# Changing a minibinder against a Post-SET domain-containing protein

The target is a Post-SET domain-containing protein from Actinomycetota.

Target sequence: MSNDVSELQERAGENESRYRNLNERMEPHNAVHVWVDPPMPDWVCECASTECMNPVRLTLAEYEAVRAEATHFFVVPGDDHLSLAVEHVIERHERYWVVQKIGEAAEVSEELDPRS

Starting binder sequence: QSKMEIYREKKREFNKIASKFLKLEKKGEVTEKSIEKAVSSVADLLNYSKSEKEYFLAVAKDDDPDEVYMLLGFMFFRAMKQFFNN

The predicted pose of the binder on its target:
């Protein structure tokens, strides 16, 4: 039981960090190349699901605000994009929710943060 | 031709492209050309504009095949979300 929870927390932090890495690769291109219709980029939902690759719309300023904290990620609004064993919702916006990783998932997210 | 039939057809073709790329990744045989081919094939399948295709090619320019695979999935779901919403 406890080993299973630790593994779930570690995997969730790793999966969301993989999505964060893709978003970080897109960021410099979204800053200069793509302000097409509409005037804000699509980013990859950063939920723990390996099946979720849904677009989420954030302005560059909104994206950078999330990246300011290594344990913060954004997801499509909805409970099916949450893993409450490893995170809790700290902001609810119309287009996206911000979640904060907790416990071991937070440690993994900090360790894997490309900005640190 | 219902939207669901079109979606299923596009998904089948997408899965063929994505599976070919994943097989190359598992063999350690991914190259810049195979990345370009996979991204271009998905962009063409989904009728992305020339400028959008160039954007995805620029994002995909990297040695990390796992991130390329995720990008292909993103391209698919973004296009289908627009298709069903418009």
């Amino acid at each position: 039981m406890s080993n299973d929870v630790s593994e779930l927390q570690e995997r969730a932090g790793e999966n969301e960090s993989r999505y964060r890495n893709l978003n970080e690769r897109m960021e410099p291109h979204n800053a200069v190349h793509v302000w097409v219709d509409p005037p804000m980029p699509d980013w990859v939902c950063e939920c723990a699901s390996t099946e979720c690759m849904n677009p989420v719309r954030l302005t560059l300023a909104e994206y950078e605000a999330v990246r300011a904290e290594a344990t913060h990620f954004f997801v499509v609004p909805g409970d099916d994009h949450l893993s409450l064993a490893v995170e809790h919702v700290i902001e609810r916006h119309e287009r996206y929710w911000v979640v904060q990783k907790i416990g071991e998932a937070a440690e993994v997210s900090e360790e894997l943060d490309p900005r640190s | 031709q219902s939207k669901m039939e079109i979606y299923r057809e596009k998904k089948r073709e997408f899965n063929k492209i994505a599976s070919k790329f994943l097989k190359l990744e598992k063999k350690g045989e991914v190259t810049e050309k195979s990345i370009e081919k996979a991204v271009s094939s998905v962009a063409d399948l989904l009728n992305y504009s020339k400028s959008e295709k160039e954007y995805f090619l620029a994002v995909a320019k990297d040695d990390d095949p796992d991130e390329v695979y995720m990008l292909l999935g993103f391209m698919f779901f973004r296009a289908m979300k627009q298709f069903f919403n418009n």

Every structure and binding outcome here comes from computation, and none has been measured.

## Trial 1: F74->M and R78->N

On binder helix 4, F74 rests on target D42, W43, V44 and P55, while R78 touches P55 and forms a salt bridge with D42. Are F74->M and R78->N a good idea or a bad one?

Result: A bad idea; predicted binding drops sharply, and the starting design stays. The variant has no reliable bound position. Losing the aromatic ring, the charge pair or both may be responsible.

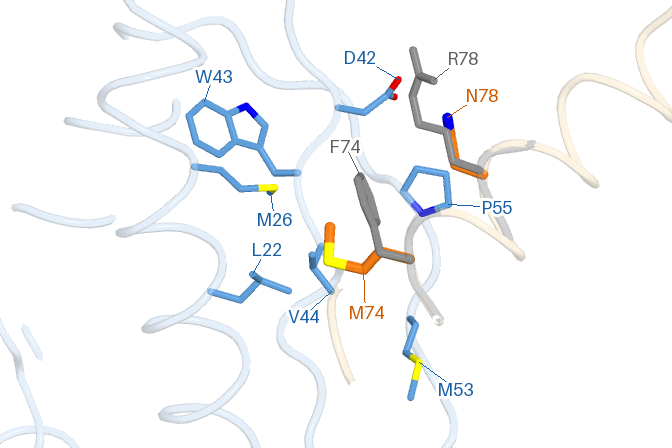
F74->M and R78->N, overlaid on the earlier pose near target D42, W43, V44 and P55, with old side chains gray, new ones orange and target residues blue. Dashes in these pictures mark polar contacts in a single prediction; some don't hold up in repeat predictions, and the text doesn't count them.

## Trial 2: F74->A

Binder F74 covers the target's strand residues D42, W43, V44 and P55. Should F74->A alone go into the next round?

Result: No; it is predicted to undermine binding severely. No convincing complex emerges. Alanine's methyl group probably leaves most of the ring's space empty, suggesting that F74 is an anchor.

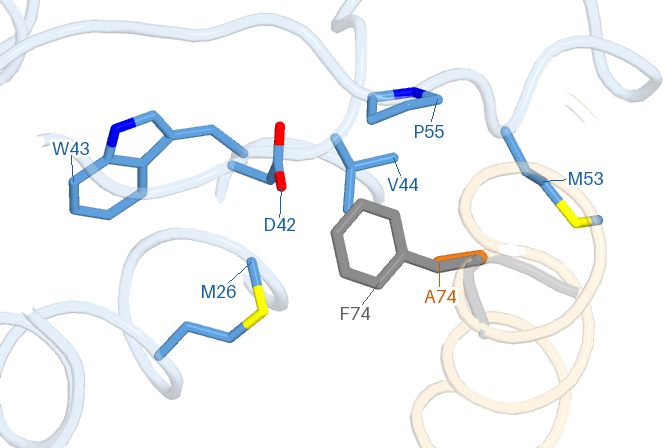
F74->A, overlaid on the earlier pose beside target D42, W43, V44 and P55.

## Trial 3: Y55->L and D62->F

On binder helix 3, Y55 lies against target H29 and N30 and hydrogen-bonds to N30, while D62 only grazes target R25. Could Y55->L with D62->F boost affinity?

Result: No, the pair is expected to reduce binding and is set aside. The binder's placement becomes uncertain. Leucine cannot supply tyrosine's hydrogen bond, though the bulky phenylalanine may also contribute.

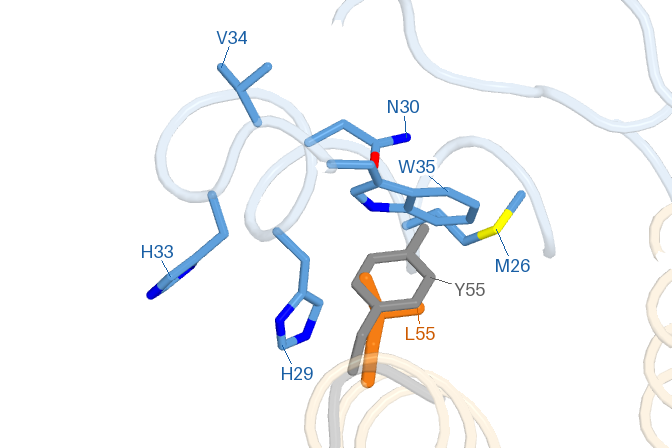
Y55->L beside target H29, N30, H33 and W35.

## Trial 4: Y55->I and E67->D

Binder Y55 meets target H29 and N30, and E67, on helix 4, touches target N21 and pairs with R25. Which should bind more tightly, the Y55->I and E67->D variant or the best design so far?

Result: The best design so far, by a wide predicted margin. The variant's contacts cannot be assigned reliably. Isoleucine lacks the ring and hydroxyl, and the shorter aspartate may struggle to reach target R25.

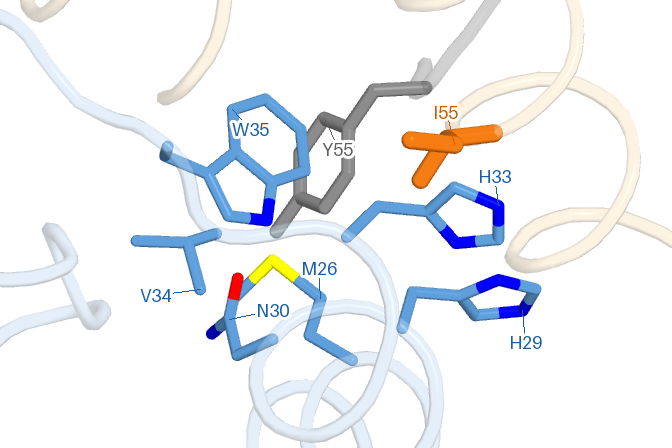
Y55->I near target M26, H29, N30 and W35.

## Trial 5: R78->V and K81->I

Binder R78 and K81, on helix 4, both lean on target P55, and R78 also pairs with target D42. How does a variant with R78->V and K81->I stack up against the best design so far?

Result: Far behind it in predicted binding. No dependable docking is found. These branched, uncharged residues cannot form the salt bridge and tend to suit helices less well, either of which could matter.

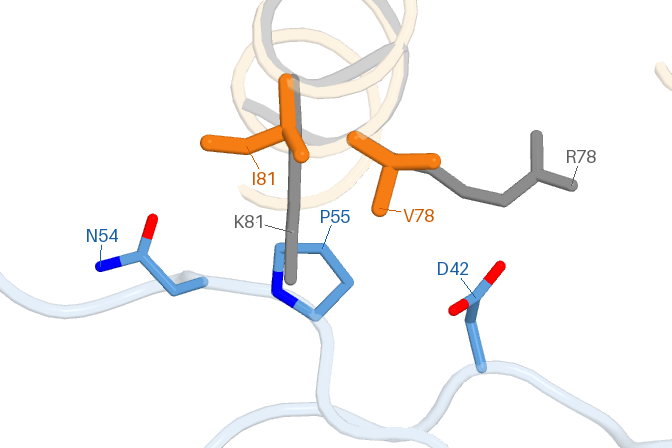
R78->V and K81->I, overlaid on the earlier pose by target D42, N54 and P55.

## Trial 6: D66->E and F77->N

On binder helix 4, D66 forms a salt bridge with target R18, and F77 sits against target M53. Good idea or bad: D66->E with F77->N?

Result: Good idea; predicted affinity rises, and both changes carry forward. E66 keeps the bridge and also lies against R18, while N77 hydrogen-bonds to the target backbone at C52 and M53. Binder E67 gains a hydrogen bond to target N21, and binder Y69 reaches M53. Glutamate's longer reach and an amide suited to exposed backbone may both help.

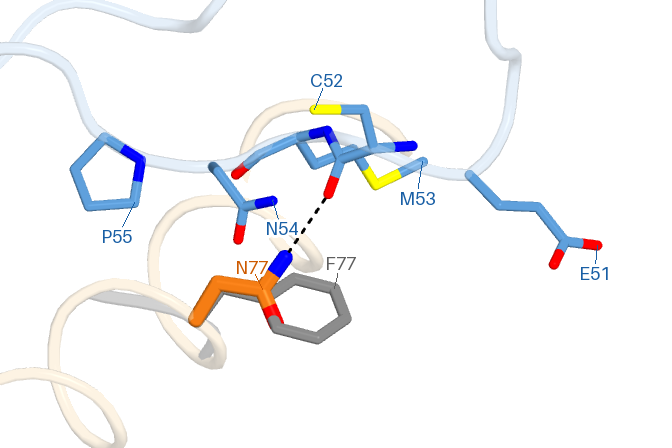
F77->N beside target C52, M53 and N54.

## Trial 7: E67->I and R78->P

Binder E67 hydrogen-bonds to target N21 and pairs with R25, while binder R78 pairs with target D42. Should E67->I and R78->P be taken forward?

Result: No; they greatly weaken modelled binding. I67 nestles against target N21, L22 and R25, but P78 makes no lasting contact, and both salt bridges disappear. Target M53 trades binder Y69 for F74, and binder N77 loses its bond to target C52. Proline may also distort helix 4.

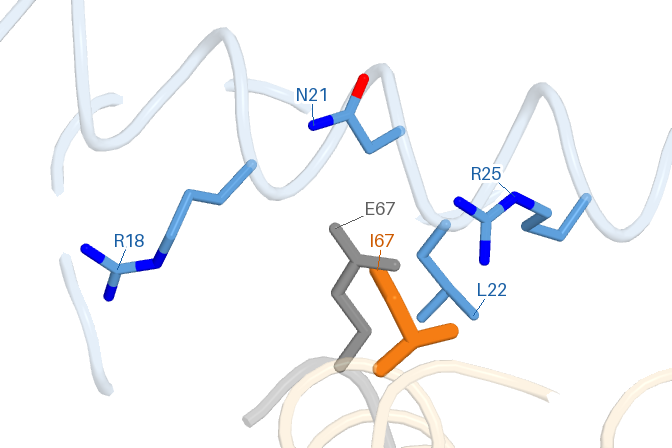
E67->I among target R18, N21, L22 and R25.

## Trial 8: Y69->M, N77->A and R78->N

Along binder helix 4, Y69 touches target M53, N77 bonds to the backbone of target C52 and M53, and R78 pairs with target D42. Could Y69->M, N77->A and R78->N strengthen binding?

Result: No, computed binding falls steeply, and none is kept. The bound arrangement is unclear. Alanine has no amide and asparagine no charge, so two neighbouring polar attachments are probably lost at once.

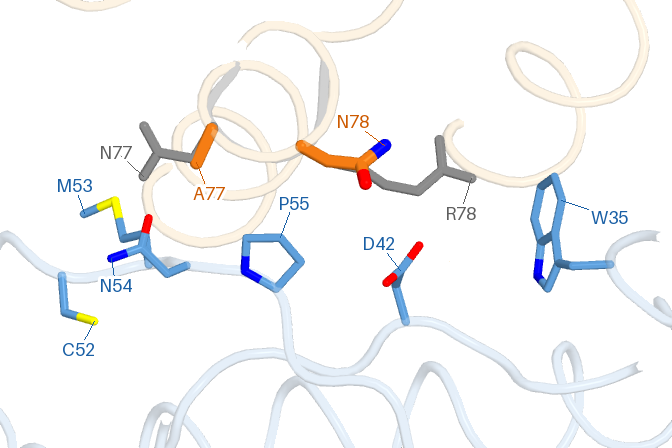
N77->A and R78->N, overlaid on the earlier pose near target D42, C52 and M53.

## Trial 9: D63->R, Y69->E and R78->I

Binder loop residue D63 forms a salt bridge with target R25, while binder Y69 and R78 meet target M53 and D42, respectively. Which should hold the target more tightly, the best design so far or a variant with D63->R, Y69->E and R78->I?

Result: The best design so far is predicted to bind much more tightly. The variant cannot be placed with confidence. R63 may repel target R25, and isoleucine cannot pair with D42, but the three effects are not separable.

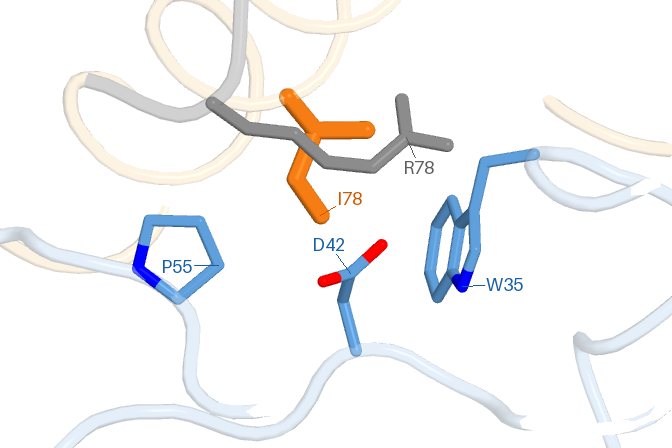
R78->I near target W35, D42 and P55.

## Trial 10: V59->W

Binder V59, on helix 3, fits against target M26 and H29. How does V59->W compare with the best design so far?

Result: Its predicted binding trails far behind, so valine stays. The modelling settles on no clear complex. Tryptophan is probably too large for the space between the binder and target helices.

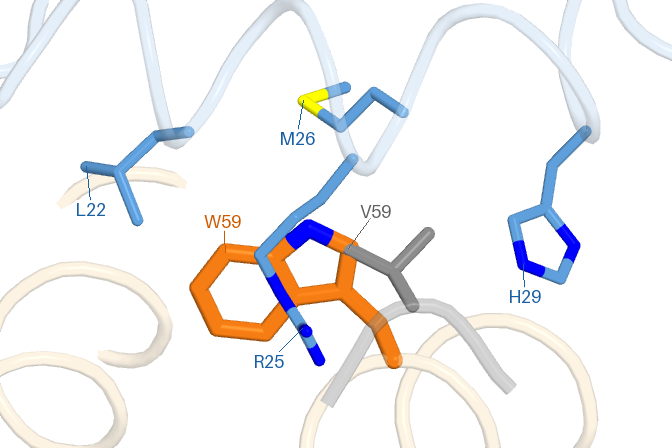
V59->W beside target L22, R25, M26 and H29.

## Trial 11: E66->Y and E67->Q

Binder E66 and E67 form salt bridges with target R18 and R25, respectively, and E67 also hydrogen-bonds to target N21. Is E66->Y with E67->Q a good idea or a bad one?

Result: A good one; computed affinity rises, making this the best design so far. Y66 lies against R18, and Q67 keeps the N21 bond while touching target R18 and L22. Target R25 now bonds to the binder backbone at V59 and K61, though V59 leaves target H29. The new packing and hydrogen bonds may outweigh the lost bridges.

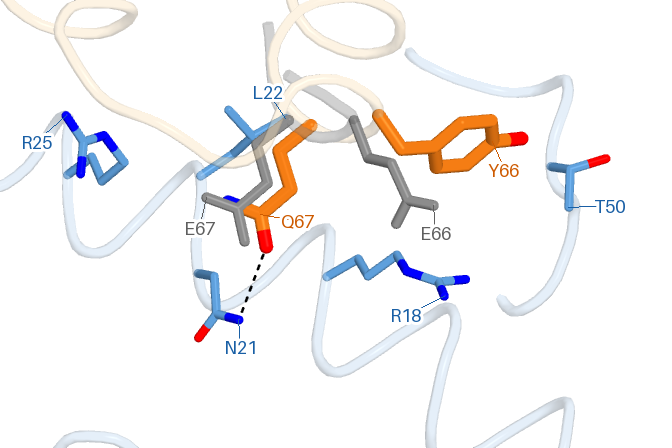
E66->Y and E67->Q near target R18, N21, L22 and R25.

## Trial 12: Q67->N and M70->W

On binder helix 4, Q67 contacts target R18, N21 and L22, and M70 rests on target R18 and Y19. Do Q67->N and M70->W belong in the next round?

Result: No; they are expected to cost a great deal of affinity. N67 only brushes target R18, N21 and R25, while W70 meets target Y19 and M53. Binder K61 loses its bond to R25, and binder Y69 leaves M53. The shorter amide may fall short, and the large ring may displace its neighbours.

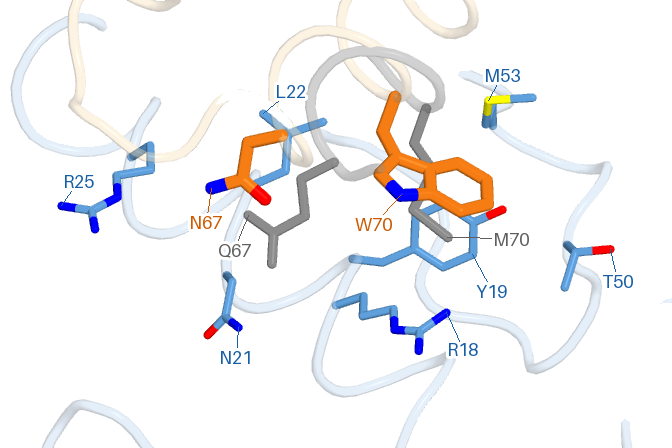
Q67->N and M70->W among target R18, Y19, N21 and M53.

## Trial 13: Q67->E and R78->K

Binder Q67 touches target R18 and L22 and bonds to N21, while binder R78 meets target D42 and P55. Could Q67->E and R78->K raise affinity?

Result: No, predicted binding stays about level, and neither is adopted. E67 keeps the N21 bond, and both it and binder D64 pair with target R18. K78 preserves the D42 bridge without touching P55, and binder Y55 loses contact with target W35. Gains and losses may cancel, with lysine supplying the charge that position 78 seems to need.

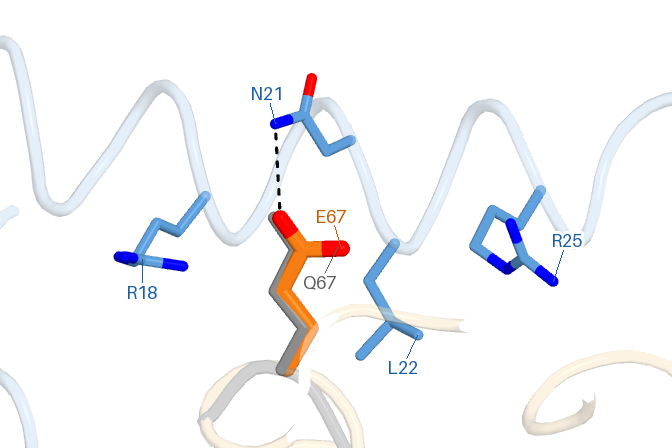
Q67->E beside target R18, N21, L22 and R25.

## Trial 14: D63->L

In the binder loop, D63 lies against target R25 and pairs with its charge. Which should bind more tightly, the D63->L variant or the best design so far?

Result: Neither; they look equivalent in the prediction, so the design is unchanged. L63 contacts target L22 and R25. Binder V59 and D62 engage target H29, and binder M70 reaches L22. The binder's backbone bonds to R25 disappear, as does its Q67 contact with target R18, plausibly offsetting the gains.

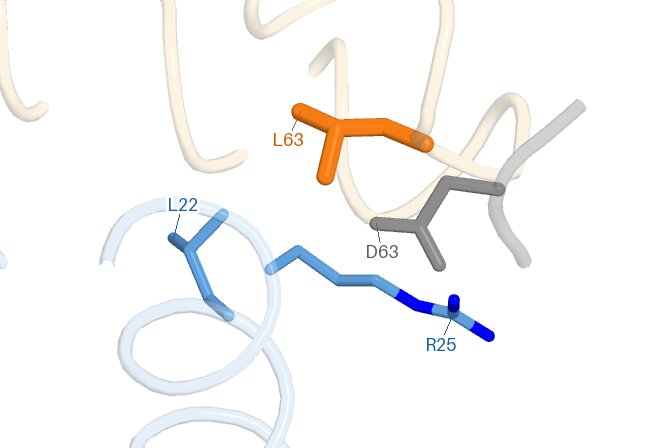
D63->L beside target L22 and R25.

## Trial 15: E25->K, E32->P and D63->L

Binder E25, on helix 1, and E32, on helix 2, have no consistent target contact, while D63 pairs with target R25. How do E25->K, E32->P and D63->L together stack up against the best design so far?

Result: Ahead of it in predicted binding, and all three are kept. L63 again meets target L22 and R25, binder M70 reaches L22, and target H29 gains contact with binder V59 and a hydrogen bond to D62. The backbone bonds to R25 go, and V59 leaves target M26. Since D63->L alone comes out level, binder K25 or P32 presumably contributes, but neither steadily touches the target, so the contacts do not explain the gain.

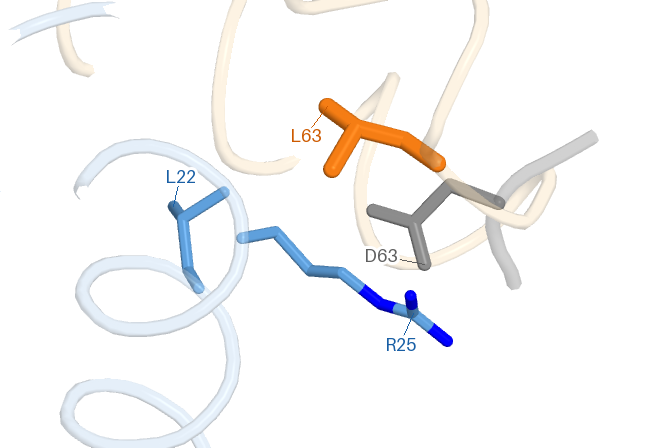
D63->L with target L22 and R25.

## Trial 16: Y55->H, V59->Q and Y66->Q

Binder Y55 spans target H29, N30, H33 and W35, while binder V59 touches H29 and Y66 touches target R18. Are Y55->H, V59->Q and Y66->Q a good idea or a bad one?

Result: A bad idea; modelled binding plunges, and the set is dropped. No trustworthy bound structure results. More polar side chains may pack less well along the target helix, though no single change can be blamed.

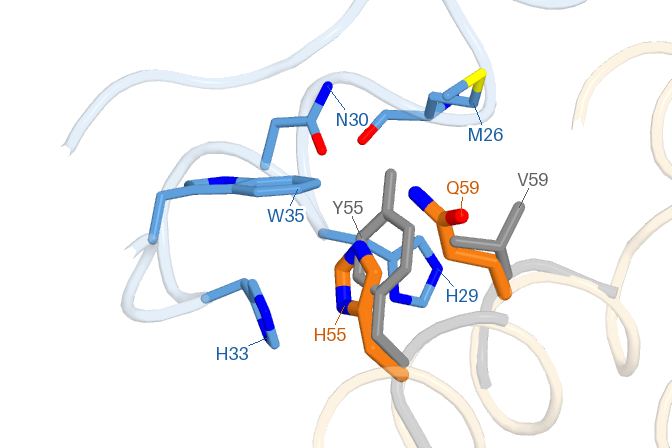
Y55->H and V59->Q, overlaid on the earlier pose near target H29, N30, H33 and W35.

## Trial 17: D62->T

Binder D62, on helix 3, hydrogen-bonds to target H29. Should D62->T join the design?

Result: No; it is predicted to weaken binding greatly. T62 merely skims target R25, and the H29 bond is gone. Threonine's hydroxyl apparently cannot stand in for the carboxylate here.

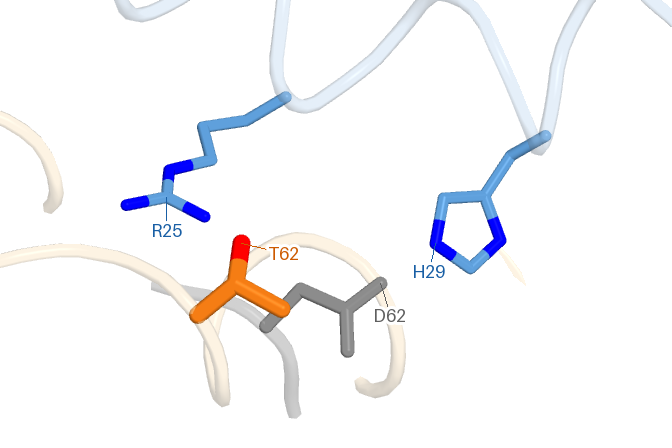
D62->T near target R25 and H29.

## Trial 18: Y66->E

Binder Y66, on helix 4, rests against target R18. Could Y66->E boost affinity?

Result: Yes, it is expected to improve binding and is kept. E66 restores the salt bridge with R18, which seems to prefer an opposite charge to a ring. This hints that E67->Q drives the gain in trial 11, although the surrounding design differs.

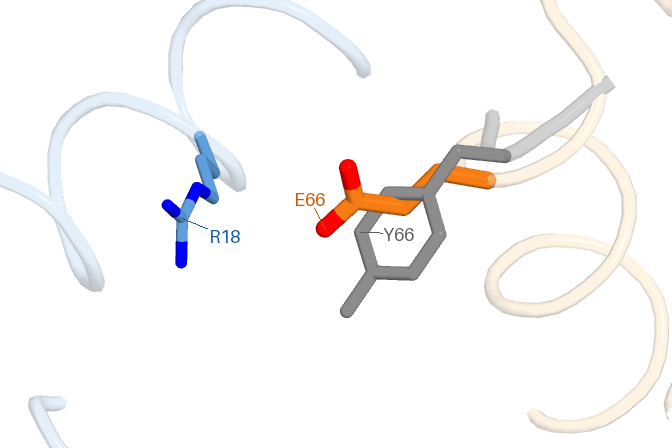
Y66->E beside target R18.

## What does this target want from a binder?

The best design overall comes from trial 18 and ranks far above the start in predicted binding, with a confidently modelled interface. It carries E25->K, E32->P, D63->L, D66->E, E67->Q and F77->N.

Final binder sequence: QSKMEIYREKKREFNKIASKFLKLKKKGEVTPKSIEKAVSSVADLLNYSKSEKEYFLAVAKDLDPEQVYMLLGFMFNRAMKQFFNN

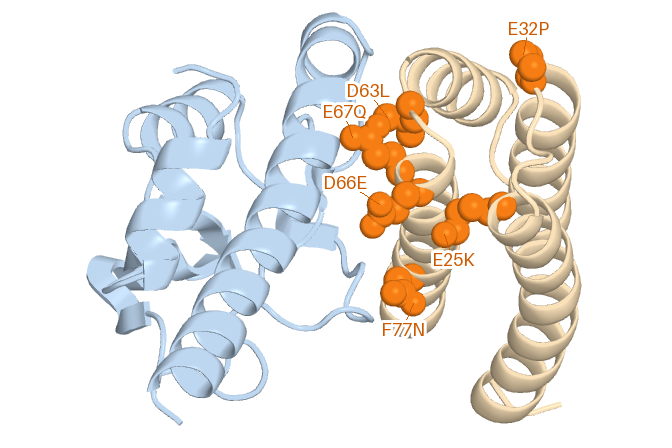
The whole final complex, with the target pale blue, the binder pale orange and side chains that differ from the start as orange spheres.

On binder helix 4, the predictions favor an aromatic F74 over target M26, D42, W43, V44 and P55, and a positive charge at 78 facing D42. Every variant lacking that charge fares far worse, though each carries other changes too. They also favor glutamate at 66 opposite target R18. With less direct support, they favor an amide at 77 for the backbone of target C52 and M53, flexible M70 against target R18, Y19, L22 and M53, and K81 on target P55. Binder Q67 is retained, though it is not among the final contacts.

On binder helix 3 and the adjoining loop, the predictions favor Y55 for its ring and its bond to target N30, a compact V59 against target H29, and D62 to hydrogen-bond with that histidine. Position 63 accepts either aspartate or leucine beside target R25.

The predictions argue most directly against alanine at binder position 74, tryptophan at 59 and threonine at 62. From combined changes, they also caution against replacing Y55, shortening the side chain at 67, putting a bulky ring at 70 or removing the charge at 78.